Engineer: The target is ribosome hibernation promoting factor from Bacillota.

Target sequence: MRYNFIGKNMEVWEKTKEKIESKMARIEKFFPEETVVTVTLSSEKLGTNIEVTIPYHKRMIRAEVRDTDLTAALDQAVDILENQVVRYKKRLRTKVRQSAEAYRAEYESLHIAEEELDEEPLYKIERIKHFEVKPMDAEEAVMEMELIGHSFFVFRDAETENINVVYKRKNGSYGLIDPE

Starting binder: SYYTYRVKAFIRIGEEYALLSLFQKEDTGEKIYIVELIDEDGNVHNPISFTSDREAEWLIKALREVKREIDQ

Modelled complex:
Amino acid sequence: MRYNFIGKNMEVWEKTKEKIESKMARIEKFFPEETVVTVTLSSEKLGTNIEVTIPYHKRMIRAEVRDTDLTAALDQAVDILENQVVRYKKRLRTKVRQSAEAYRAEYESLHIAEEELDEEPLYKIERIKHFEVKPMDAEEAVMEMELIGHSFFVFRDAETENINVVYKRKNGSYGLIDPE
Amino acid sequence: SYYTYRVKAFIRIGEEYALLSLFQKEDTGEKIYIVELIDEDGNVHNPISFTSDREAEWLIKALREVKREIDQ
């Protein structure tokens, strides 16, 4: 993890940075190594406000806490962040049946290479829901691709029964990749 | 009996993703591959299931080729 410290109307002392990094250590395991954490401290009339934001997949995990004691504010912020990550992972596990493309996307975000993910999973799955997908021709696949607003589309060809891919080329024409 | 779950490929192409998953039955070794198209918000479109290792390998190569053309 890398840290970006921002002080609003206050200095962020080196000892304070070290304390923050130490407290965050227990949740670092949930995030990629290159993750940038933004910590914003502001001095307010009634205490110190601490805001922590962490990018996670395509969203932000965030905690904001105010307390007269900076250490207390920090402990609360880390607890909030940890609870969000744990709750998200728990939700992902209970949706193993079929839901949640976010479930699978989150699994990838746990430091697995984009294209060479061959790691043994932590989960035992007692049942899967098998999707039934109607085969179609390439013209139908292009229409479906356009309806959902995607730049590519995977389909099973109705004539050959092979898996094919259609995609949108930069010039506005379409490409087809089929097995020979 | 139960299935083990693996992600075989997670490929970003443009603003979307292709996710190829493998479910393998612990006692028999039976395999079910599922490819899914995923948008930026995690919505799934048009899942396709199949059982062939050869089709899975071909599909990964095909998706890499599409990525090469679209992202360039």

Analyst: All structures and binding outcomes here are predictions, untested by experiment.

Engineer: The first trial makes binder swaps Ile13Leu and Phe50Trp, where the old residues touch target Phe152 and Ile163, respectively. Does this variant lose affinity?

Analyst: No, predicted affinity is preserved, and the starting design remains the running best. Each new side chain keeps the same partner, probably because both are still hydrophobic.

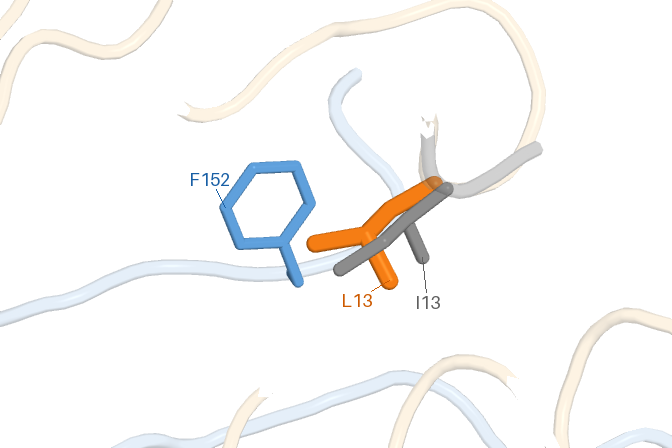
Ile13Leu beside target Phe152, with the old binder overlaid on the new pose, the old side chain gray, the new orange and target residues blue. In every panel, a dashed line is a polar contact in that particular model; some don't hold up in repeat predictions, and the text doesn't count them.

Engineer: Next come Phe10Arg, Glu36Trp and Gln72Asp. Only Gln72 has a steady contact, a backbone hydrogen bond to target Lys170. How does this compare with the running best?

Analyst: It matches closely in predicted affinity and is not kept. Arg10 finds no lasting partner, Trp36 grazes target His130, and Asp72 retains the backbone bond, which needs no particular side chain.

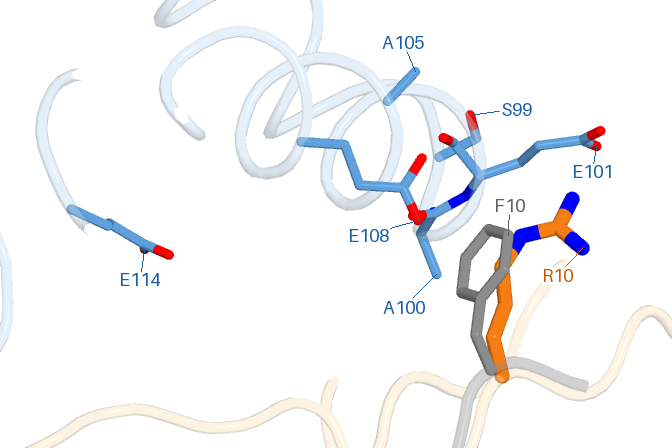
Phe10Arg with target Glu101, Glu108 and Glu114.

Engineer: Ile34, in the binder's third strand, has no steady target contact. Claim: Ile34Ala binds better than the running best. Agree or disagree?

Analyst: Disagree; it is predicted to be about equal, so Ile34 stays. Alanine makes no steady contact either, and gains elsewhere may offset binder Ser49's lost hydrogen bonds.

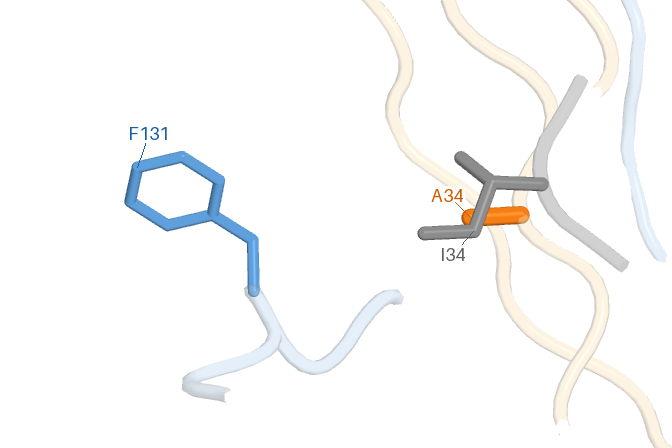
Ile34Ala with target Phe131.

Engineer: Ile48, in the fifth strand, packs against target Val133, Val154 and Phe155. Tell me what Ile48Leu does to affinity.

Analyst: It raises predicted affinity, giving a new running best. Leucine keeps target Val154 and Phe155 and trades Val133 for Ile163. Branching farther from the backbone may fit this hydrophobic patch better, though the pose also shifts.

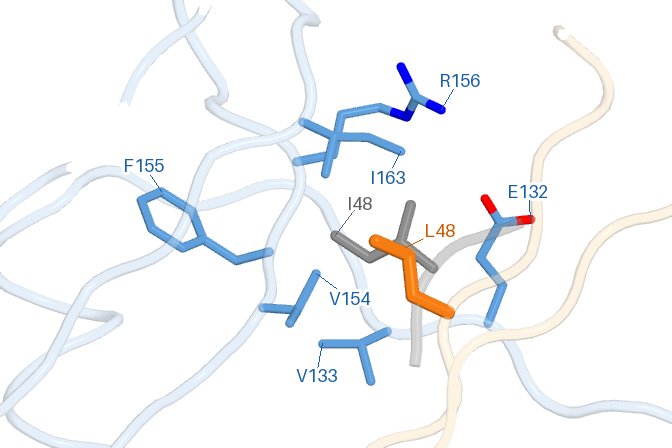
Ile48Leu among target Val133, Val154, Phe155 and Ile163.

Engineer: Now Leu48Lys with Leu59Phe. Leu48 sits on that patch, and Leu59, in the helix, touches target Val154. Is affinity lost?

Analyst: Yes, predicted affinity falls sharply, and both swaps are dropped. No reliable pose emerges, so there are no contacts to interpret. A charge on the patch, crowding by phenylalanine, or both could be responsible.

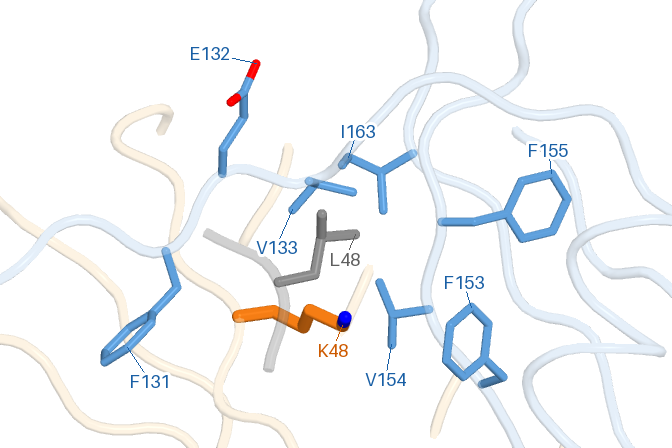
Leu48Lys with target Val133, Val154, Phe155 and Ile163.

Engineer: This trial pairs Leu48Lys with His45Tyr. His45, in the fourth strand, touches target Ile148 and His150. How does it compare with the running best?

Analyst: It falls short in the prediction and is discarded. Tyr45 keeps only target Ile148, while Lys48 touches Val133 instead of leucine's three partners. Both lysine variants suffer, suggesting the patch disfavors charge, although neither isolates that swap.

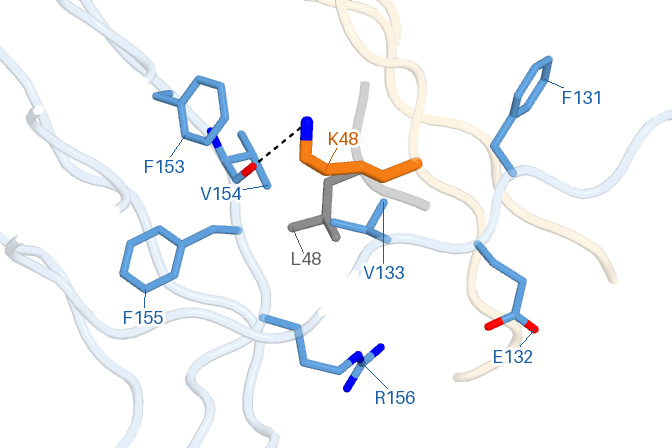
Leu48Lys with target Val133, Val154 and Phe155.

Engineer: Tyr3, in the first strand, packs against target Ile125 and Ile128 and forms a backbone hydrogen bond with Ile125. Claim: Tyr3Phe binds better. Agree?

Analyst: Disagree; computed binding is about equal, so tyrosine stays. Phenylalanine loses the packing against target Ile125 but keeps the backbone bond and Ile128, suggesting the hydroxyl matters little.

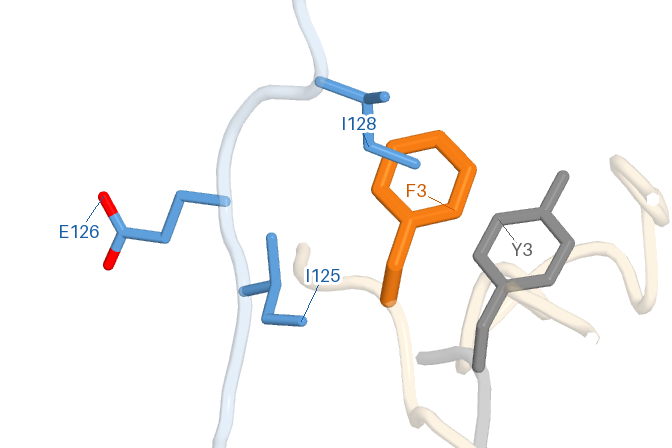
Tyr3Phe with target Ile125, Glu126 and Ile128.

Engineer: Glu65, in the helix, rests against target Ile177. Tell me what Glu65Asp does.

Analyst: It leaves predicted affinity essentially unchanged and is not adopted. The shorter aspartate scarcely reaches target Ile177, so that contact is probably minor.

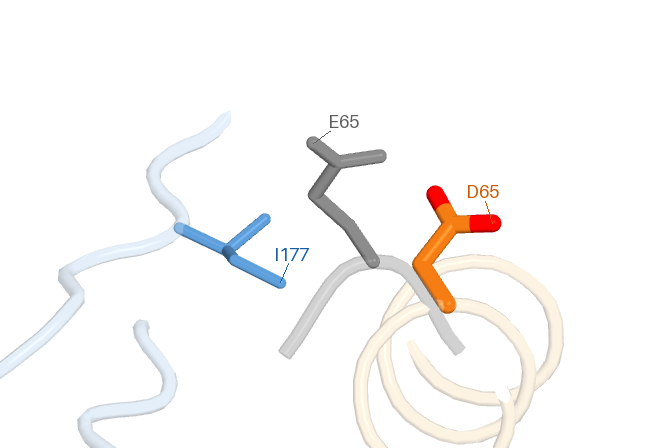
Glu65Asp with target Ile177.

Engineer: Next are Tyr2Glu, Glu16Pro and Asp71Thr. Tyr2 touches target Lys124, Glu16 touches target His150 and hydrogen-bonds to Ser151, and Asp71 has no steady partner. Does affinity drop?

Analyst: No, it holds in the prediction, and the running best stands. Glu2 keeps target Lys124 but nears the like-charged Glu126, and Thr71 brushes Lys170. Pro16 gives up the hydrogen bonds and packs against target His150 and Phe152. New backbone bonds from binder residues 13 and 15 to target Ser151 may compensate.

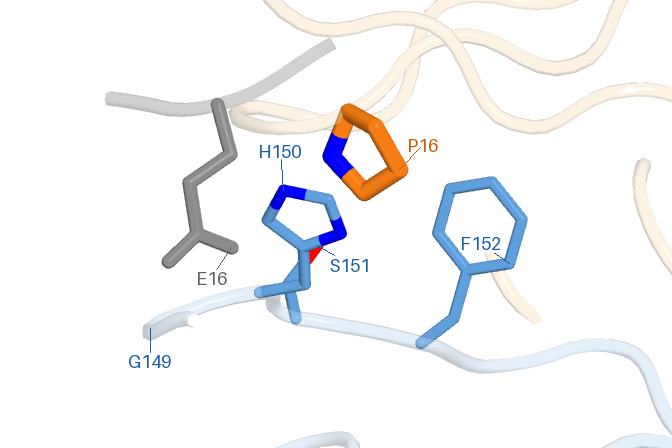
Glu16Pro with target His150, Ser151 and Phe152.

Engineer: How does Glu26Lys with His45Asn compare? Glu26, in a loop, has no steady contact, while His45 touches target Ile148 and His150.

Analyst: It is predicted to outperform the running best, and both swaps carry forward. Lys26 grazes target Asp118, perhaps adding a weak charge attraction. Asn45 keeps only target Ile148, as Tyr45 does. The contacts don't clearly explain the gain, and neither swap can take sole credit.

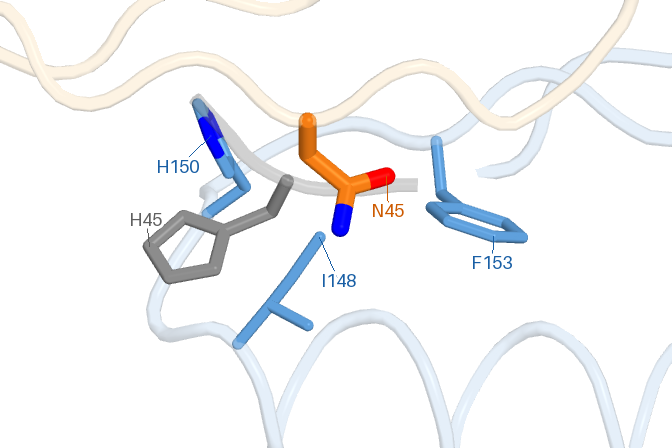
His45Asn with target Ile148, His150 and Phe153.

Engineer: Tyr2 now packs against target Pro121, Lys124 and Glu126, while Lys61, in the helix, has no steady partner. Claim: Tyr2Glu with Lys61Glu binds better. Agree?

Analyst: Disagree; it is predicted to bind worse and is set aside. Neither glutamate holds a target contact. Losing the tyrosine's packing may be the cost, though the swaps are not separated.

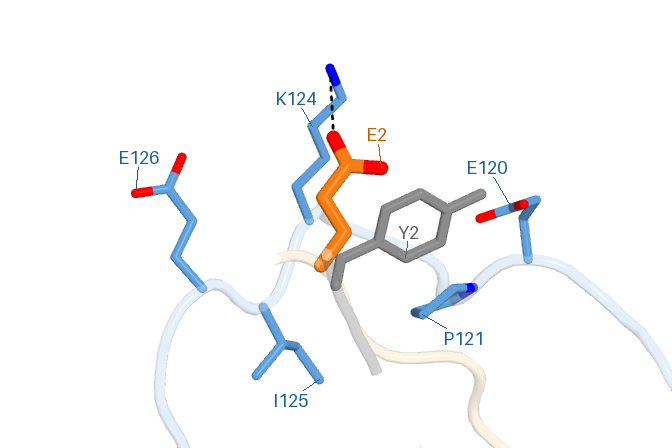
Tyr2Glu with target Pro121, Lys124 and Glu126.

Engineer: Take Tyr2Glu and Lys61Glu together with Asn46Gly. Asn46, in a loop, hydrogen-bonds to target His130. Tell me what these do to affinity.

Analyst: They raise predicted affinity, and all three enter the running best. The glutamates still lack partners, and Gly46 only skims target Val133 and Phe153. The pose shifts: binder Tyr3 loses its backbone bond to target Ile125 and meets Pro121, while binder Tyr5 gains target Glu115 and Leu117. Only Asn46Gly distinguishes this from the previous trial, so it makes the difference alongside these glutamates, perhaps by letting the loop bend more freely.

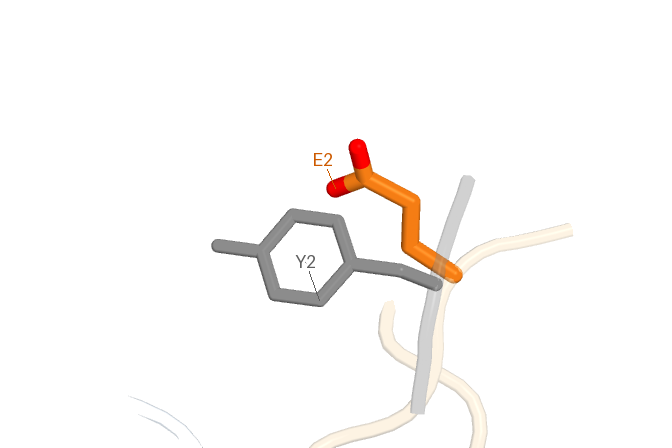
Tyr2Glu, with the old binder overlaid on the new pose and no target residue near enough to draw.

Engineer: Now Gly42Glu, Asn43Arg and Leu63Ile. The first two positions, in the fourth strand, lack steady contacts, and Leu63, in the helix, packs against target Phe152. Is affinity lost?

Analyst: Yes, predicted affinity falls, so none is kept. Glu42 and Arg43 find no partners, and Ile63 hardly reaches target Phe152. Weaker packing there, or losing glycine's backbone freedom, could explain it.

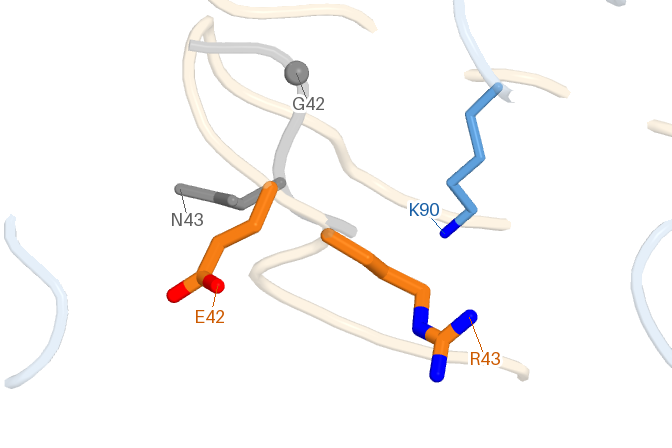
Gly42Glu and Asn43Arg with target Lys90, the old binder overlaid on the new pose.

Engineer: Consider Tyr5Glu, Phe23Leu and Ile38Glu. Tyr5 touches target Glu115 and Leu117, Phe23 contacts target Leu117, Pro121, Lys124 and Ile125, and Ile38 grazes target His150. How does this compare?

Analyst: It falls far short of the running best in the prediction and is dropped. In a shifted pose, Glu5 forms a salt bridge with target Arg87, and Glu38 with target Arg59, Lys95 and Arg91. Leu23 merely brushes target Ile128. The new charge pairs apparently cannot replace the aromatic packing, though the swaps' effects are entangled.

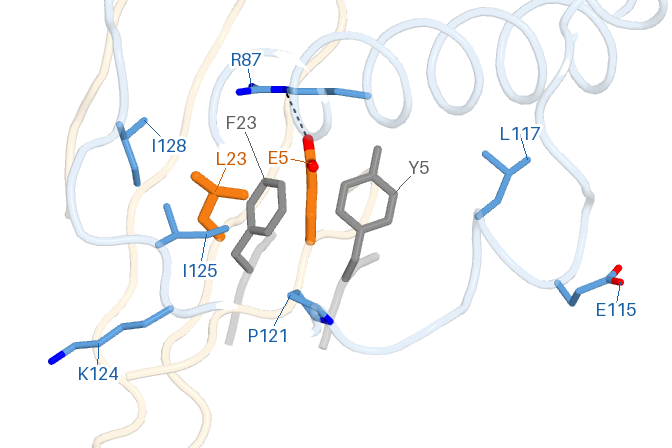
Tyr5Glu and Phe23Leu with target Arg87, Leu117, Pro121, Ile125 and Ile128.

Engineer: In the third strand, Leu37 packs against target His150, Phe152 and Phe153, and Ile38 grazes His150. Claim: Leu37Met with Ile38Val binds better. Agree?

Analyst: Disagree; predicted binding is worse, and the running best stands. Met37 trades target His150 for Val154, while Val38 still grazes His150. Binder Phe23 loses target Leu117, and binder Leu48 loses Val154, so the new pose may disturb packing elsewhere.

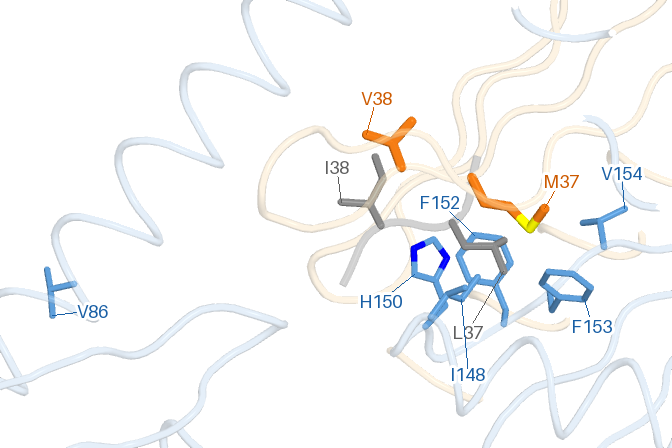
Leu37Met and Ile38Val with target His150, Phe152, Phe153 and Val154.

Engineer: Which design is best overall?

Analyst: The one carrying Tyr2Glu, Glu26Lys, His45Asn, Asn46Gly, Ile48Leu and Lys61Glu. It has a confidently modelled interface and is predicted to bind far better than the start.

Final binder: SEYTYRVKAFIRIGEEYALLSLFQKKDTGEKIYIVELIDEDGNVNGPLSFTSDREAEWLIEALREVKREIDQ

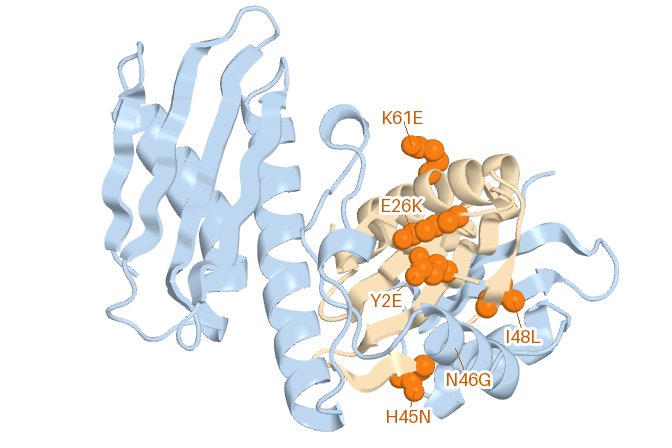
The final complex, with the target pale blue, the binder pale orange and changed side chains as orange spheres.

Engineer: What does this target want from a binder?

Analyst: The predictions favor hydrophobic coverage of the target strand from Phe152 to Phe155, together with Ile163. Binder Ile13, Leu37, Leu48, Phe50, Leu59 and Leu63 supply it, with leucine preferred to isoleucine at 48. Aromatic binder residues 3, 5 and 23 cover the target between Glu115 and Ile125, while Trp58 spans target Ile163, Val165 and Ile177.

Among polar contacts, binder Glu16 and Asn45 hydrogen-bond to target His150, and binder Glu36 and Glu55 pair with target Lys124 and Arg156, respectively. Glycine is favored at binder position 46, at least alongside Glu2 and Glu61.

The predictions argue against lysine at 48 and against trading the rings at 5 and 23 for charged or smaller side chains. They also suggest caution in replacing the leucines at 37, 59 and 63, although all these warnings come from combined swaps.